# Nanobody substitutions against ribosomal protein uL13

The target is bacterial large ribosomal subunit protein uL13: MEKIIVDAQNKSLGRLSTEIAYYLQGKHRTDYDPSKDFPVFVYVKNLDKVKFTGKKFDQKVFYKHTGYIGHLKEIKLKDLWGKNKLKVLKLVLSRMLPKNKLREKRLKRIKLLEENGQTTSSFN

Starting nanobody, numbered sequentially along the chain: QVQLQESGGGLVQPGGSLRLSCAASGSIDLIFAAGWYRQAPGKQREPVAISRIFDPEYYAEPVKGRFTISRDNAQNKVYLQMNSLKPEDTAVYYCWLAGMRSDRPSWGQGTQVTVSS

Predicted complex (target, then binder):
């Protein structure tokens, strides 16, 4: 088990997500082996200090399929970010990670790092 | 798919230099890591030098100070400058890369490096 701290301050959401995807996949390791799940836990600090360009923050949307009615619900980035920053990060990461058996496990290995060294999945 | 082609191997005298080149082509996404492994006769394949996008370059202990890895992201090439070559460096050298979305690395076919007087 490996633990890595990533500081989100002054990074764009895209750059932050790219860096986390790199670590979650273990591609930083010299013994990288895609046939094995070597758990890498990524602890994100300062997630509230992620930098957005103004237009991207206001314009980005996500879509959620709502059952068998066949319509999509549009969810704005700025609204979801205000409710749950880690959820937004995981949504972006889910689109970056390879579509394989490990994707959901890897998304669960992202934690928030509090100032006192506490880890949490809680958000405002 | 990504295809890798090594070049620049050959026969060289001890103390000499070679520059290996690896050209990547095909459907290339962001390269998180790229580098060189080698396999000497009767030995396991081992990492030699790895360029990593968010971490310092890795060099195996026997090659530190003698080998230098570099990348040309515009041309999708990876280079290994090998100086002060020793007979112990004799091996097949393989280019290797790991992209952002791929769940397995890509490997080249290998290029022979022979250091002999």
């Amino acid at each position: 088990m490996e633990k890595i701290i990533v500081d989100a301050q002054n990074k764009s959401l895209g750059r932050l997500s790219t860096e986390i995807a790199y670590y979650l996949q273990g591609k930083h390791r010299t013994d990288y082996d895609p046939s094995k799940d070597f758990p890498v836990f990524v602890y994100v600090k300062n997630l509230d200090k992620v930098k957005f360009t103004g237009k991207k923050f206001d314009q980005k949307v996500f879509y959620k399929h709502t059952g068998y009615i066949g319509h999509l619900k549009e969810i704005k980035l700025k609204d979801l970010w205000g409710k749950n920053k880690l959820k937004v990060l995981k949504l972006v990461l889910s689109r970056m990670l390879p579509k394989n058996k490990l994707r959901e496990k890897r998304l669960k290995r992202i934690k928030l790092l509090e100032e006192n060294g506490q880890t949490t999945s809680s958000f405002n | 798919q990504v295809q890798l082609q090594e070049s620049g191997g050959g026969l060289v005298q001890p103390g000499g230099s070679l520059r290996l080149s690896c050209a990547a082509s095909g459907s290339i996404d962001l390269i998180f890591a790229a580098g060189w492994y080698r396999q000497a006769p009767g030995k396991q394949r081992e990492p030699v030098a790895i360029s990593r996008i968010f971490d310092p370059e890795y060099y195996a202990e026997p090659v530190k100070g003698r080998f230098t890895i570099s990348r040309d992201n515009a041309q999708n090439k990876v280079y290994l400058q090998m100086n002060s070559l020793k007979p112990e460096d004799t091996a097949v050298y393989y280019c290797w890369l790991a992209g952002m979305r791929s769940d397995r690395p890509s490997w080249g076919q290998g290029t022979q490096v022979t250091v002999s007087s």

All structures and binding outcomes here are predictions drawn from modeled interfaces, not measurements.

## 1. R101F

R101, in the binder's CDR3, hydrogen-bonded to the backbone of target R95. With R101F, predicted affinity was about unchanged, and the starting design remained the parent. Phenylalanine packed against target M96 instead, perhaps trading a polar contact for a nonpolar one of similar value.

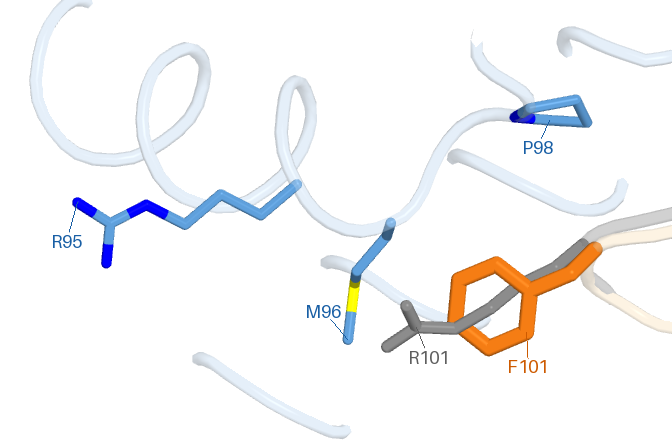
R101F near target R95, M96 and P98, with the old side chain gray, the new one orange and target residues blue. The close-ups each come from a single predicted structure, whose polar contacts are dashed; only those that persist from model to model count as bonds in the text.

## 2. F32D

In CDR1, F32 rested against target T18, A21, Y22 and K27. F32D was expected to reduce affinity sharply and was dropped. The mutant had no reliable pose, plausibly because burying a carboxylate against this largely nonpolar patch is costly.

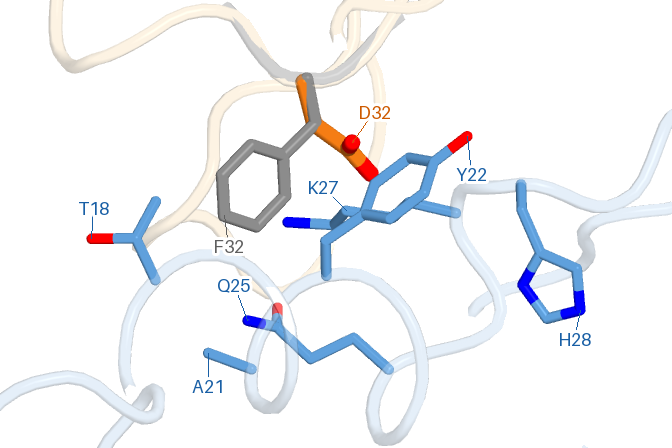
F32D overlaid on the parent's pose, near target T18, A21, Y22 and K27.

## 3. D55V

D55, in CDR2, hydrogen-bonded to target Y22 and Y23 and also packed against Y22. The D55V mutant was a far poorer predicted binder, so the parent stayed. It could not be placed with confidence. Valine's side chain cannot accept hydrogen bonds, which probably left the tyrosines without a partner.

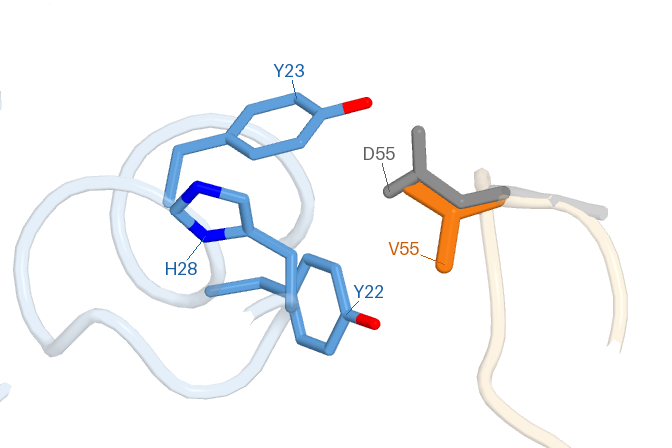
D55V beside target Y22, Y23 and H28.

## 4. D55W and R101S

This mutant replaced both D55, partner of the target's two tyrosines, and R101, which bonded to the target backbone at R95. It scored far below the parent in the model and was discarded, having no dependable pose. Losing the aspartate is the likelier cause, given mutants 1 and 3, but neither substitution was tested alone.

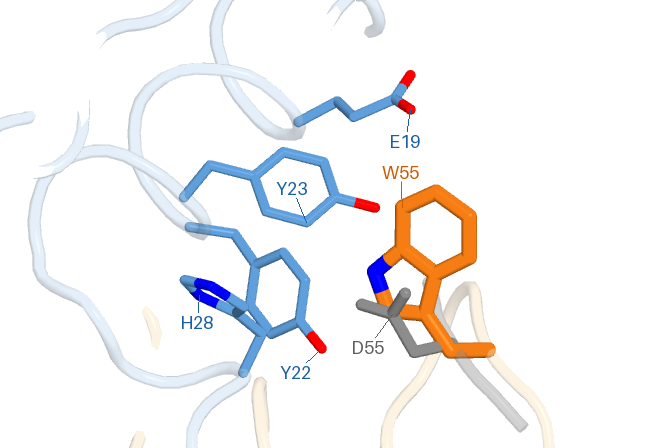
D55W overlaid on the parent's pose, near target E19, Y22, Y23 and H28.

## 5. D103P

CDR3 residue D103 lay against target P98. D103P was expected to reduce affinity greatly and was not kept. Its binding mode was uncertain. Proline removes both a charge and a backbone NH, and it may have forced the loop out of shape.

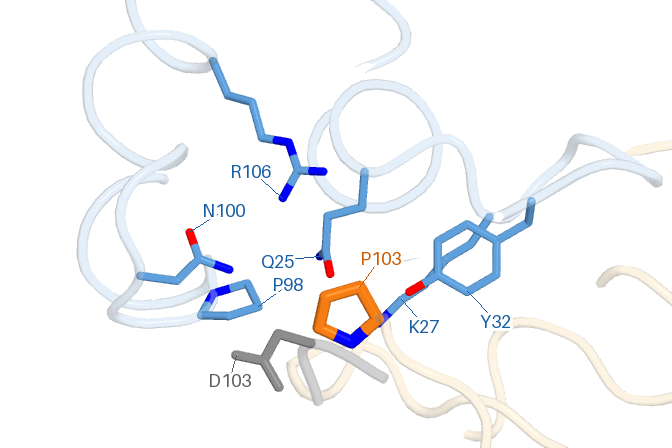
D103P overlaid on the parent's pose, near target Y32, P98, N100 and R106.

## 6. D55E

D55E lengthened by one carbon the acidic side chain that bonded to target Y22 and Y23. The mutant was a poorer predicted binder and was rejected, though it fell less than the other position 55 mutants. Again no convincing pose emerged. Charge alone seems insufficient here, and aspartate's shorter reach probably matters.

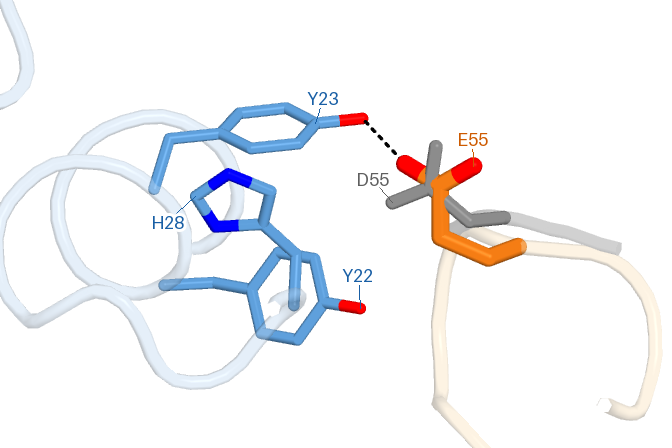
D55E beside target Y22, Y23 and H28.

## 7. F32V and S102Y

Binder F32 covered target T18, A21, Y22 and K27, while S102 in CDR3 made a backbone hydrogen bond to K27. Together, F32V and S102Y were expected to enhance affinity, and this mutant became the parent.

V32 retained Y22 and K27, and Y102 kept the backbone bond. Binder M100 now packed against T18 and A21, and binder F54 gained a backbone hydrogen bond to target Y23. Valine may have made room for the methionine while keeping the patch nonpolar, as aspartate would not. Neither substitution can be credited separately.

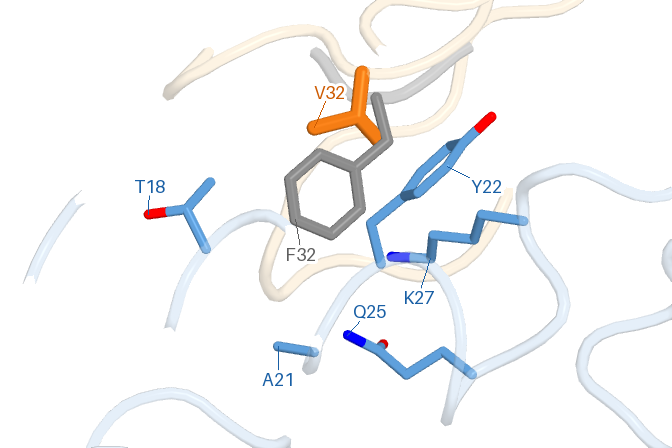
F32V near target T18, A21, Y22, Q25 and K27.

## 8. A98G and R104Q

In CDR3, A98 packed against target K27, and R104 now only grazed target P34. Combining A98G with R104Q left predicted affinity roughly level, so the parent was retained.

G98 nearly lost touch with K27, while Q104 settled against P34. Binder A33 and W96 gained packing with K27, and binder W107 with P34. Meanwhile, V32 lost its K27 contact, and the backbone bonds from F54 to target Y23 and from M100 to K27 disappeared. These gains and losses may have canceled.

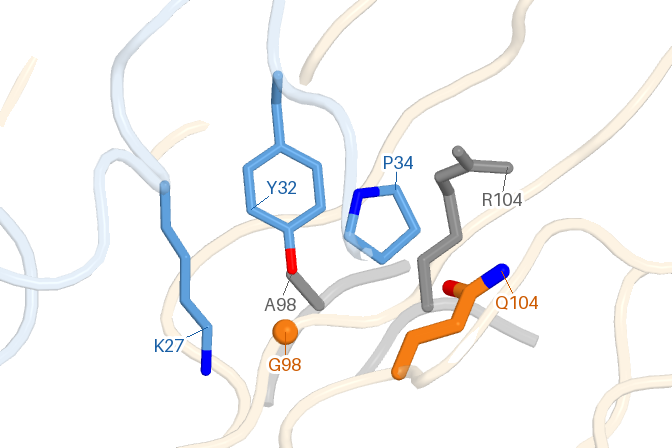
A98G and R104Q near target K27, Y32 and P34.

## 9. G99Q

G99, in CDR3, hydrogen-bonded to target K27 through its backbone. G99Q scored above the parent in the model and was carried forward. Glutamine kept that bond and added no contact, while binder W96 lost its packing against target Y32. The contacts do not explain the gain, although replacing a flexible glycine might have steadied the loop.

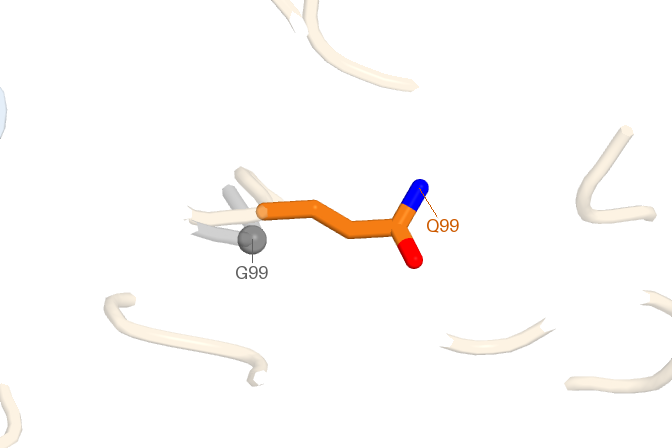
G99Q, with no target residue close enough to be drawn.

## 10. Y58L

CDR2 residue Y58 packed against target T30. Y58L gave a much poorer predicted binder and was set aside. No trustworthy pose was found, and leucine may lack the reach or flat face that tyrosine offered this target loop.

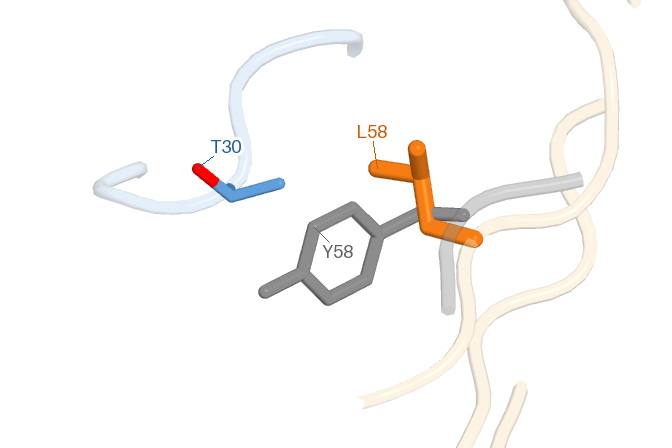
Y58L beside target T30.

## 11. M100P and D103N

Binder M100 packed against target T18, A21 and Y22, with backbone hydrogen bonds to Q25 and K27. Binder D103 by now touched target P98 and N100, hydrogen-bonding to N100 and, through backbone, to Y32. M100P with D103N was expected to reduce affinity severely, and the parent stood.

The mutant's placement was unreliable. Proline would remove methionine's long side chain and backbone NH, while asparagine would remove a charge. Either could be responsible.

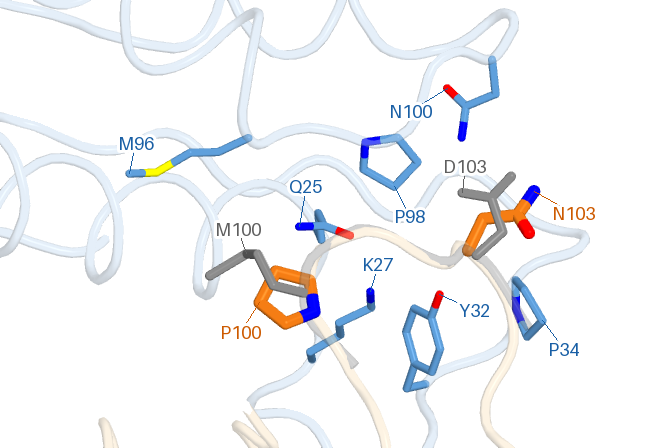
M100P and D103N overlaid on the parent's pose, near target Q25, K27, Y32, P98 and N100.

## 12. I50L and F54L

In CDR2, I50 touched target T30, and F54 lay against target T18, E19 and Y22, with a backbone bond to Y23. The I50L and F54L mutant scored below the parent in the model and was not adopted.

L50 still met T30. L54 packed against E19, Y22 and Y23 but lost T18 and the backbone bond. An aromatic ring may cover this helix better, though I50L could also have contributed.

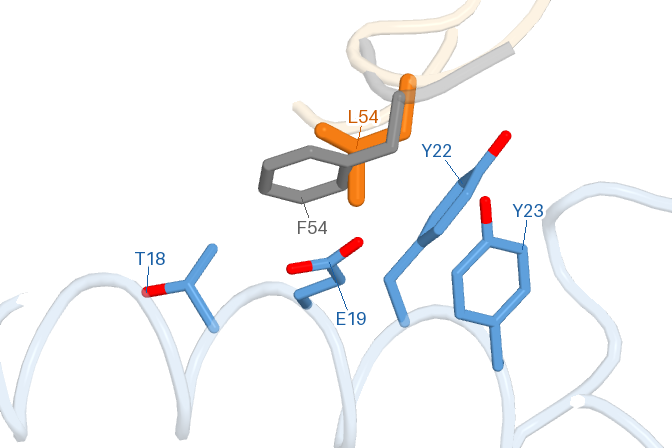
F54L near target T18, E19, Y22 and Y23.

## 13. R104I

Binder R104 only brushed target P34. R104I made little difference to predicted affinity and was not carried forward. Isoleucine was just as peripheral, although binder D103 gained a salt bridge with target R106. As in mutant 8, the side chain at 104 seemed to matter little.

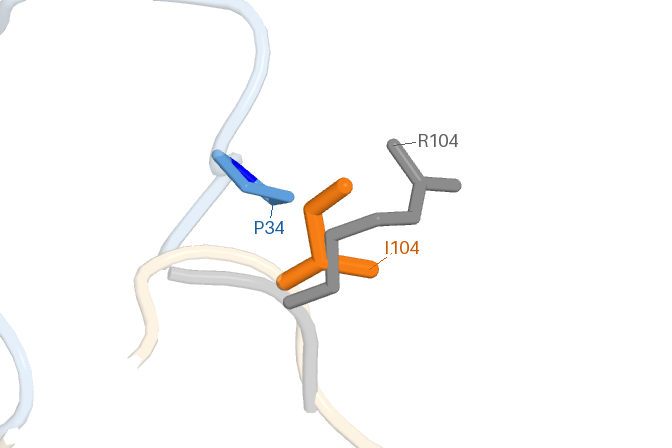
R104I beside target P34.

## 14. Y58I

Y58I put a branched aliphatic side chain in place of the binder tyrosine that rested on target T30. The modeled mutant scored far below the parent and was dropped. I58 still packed against T30, so the contacts do not account for the loss. Together with Y58L, this suggests a need for tyrosine's ring or hydroxyl.

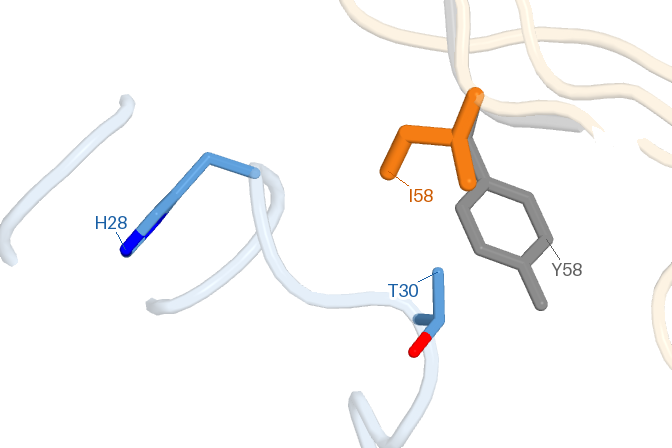
Y58I near target H28 and T30.

## 15. P105L

In the parent, CDR3 residue P105 packed only against target P34. P105L was expected to enhance affinity, and the mutant became the new parent. Leucine reached both Y32 and P34 on the target. Binder D103 lost its backbone bond to Y32 but gained a salt bridge with target R106. A snugger nonpolar fit probably helped, since that salt bridge brought no clear gain in mutant 13.

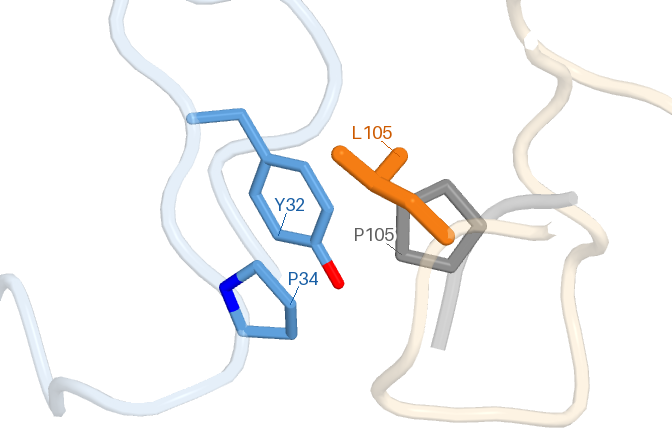
P105L beside target Y32 and P34.

## 16. L105F

Binder L105 spanned target Y32 and P34. With L105F, the mutant was a far poorer predicted binder, so leucine stayed. Phenylalanine touched the same two residues, leaving the loss unexplained by contacts alone. Its larger, rigid ring may fit poorly in a space that suits leucine.

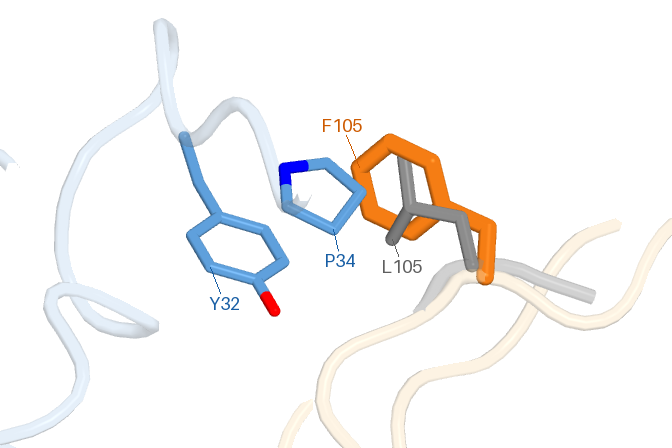
L105F beside target Y32 and P34.

## 17. A33D

A33, in CDR1, made only glancing contact with target K27. A33D was expected to reduce affinity steeply and was rejected. The mutant had no credible pose. Despite the nearby lysine, aspartate may have been too large or too polar for this position.

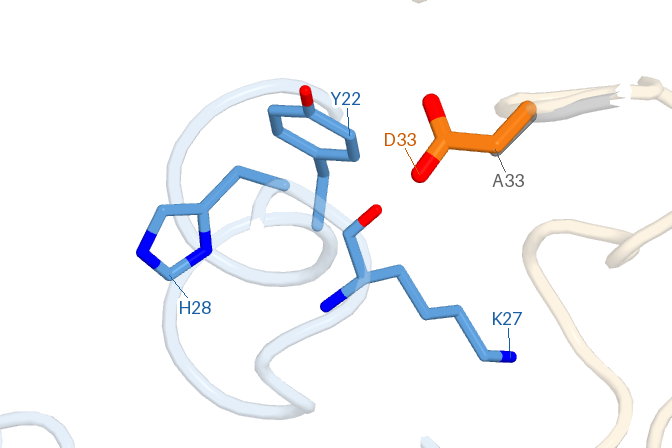
A33D overlaid on the parent's pose, near target Y22, K27 and H28.

## The final design and what uL13 favors

The best design was mutant 15, carrying F32V, G99Q, S102Y and P105L. It was a far better predicted binder than the starting nanobody, with a confidently modeled interface.

Final sequence: QVQLQESGGGLVQPGGSLRLSCAASGSIDLIVAAGWYRQAPGKQREPVAISRIFDPEYYAEPVKGRFTISRDNAQNKVYLQMNSLKPEDTAVYYCWLAQMRYDRLSWGQGTQVTVSS

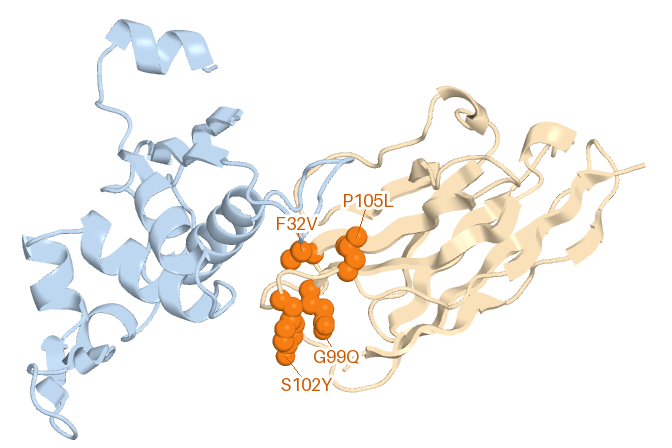
The final complex, with the target pale blue, the binder pale orange and side chains that differ from the start as orange spheres.

The predictions favor nonpolar cover over the target helix bearing T18, A21 and Y22, supplied by binder V32, F54 and M100. Beside it, they favor aspartate at binder position 55, bonding to target Y22 and Y23. Even glutamate was a poorer predicted fit.

Along the following target loop, the favored design held K27 through backbone bonds from binder Q99, M100 and Y102. Binder R52 bonded to the backbone of H28, though it was never varied. The predictions prefer tyrosine at 58 against target T30, and a medium-sized aliphatic side chain, leucine, at 105 against target Y32 and P34. They also support keeping D103, which met target P98, N100 and R106. Binder positions 101 and 104 appear more permissive.

The predictions argue against aspartate at binder positions 32 and 33, leucine or isoleucine at 58, phenylalanine at 105, and proline at 103 and possibly at 100.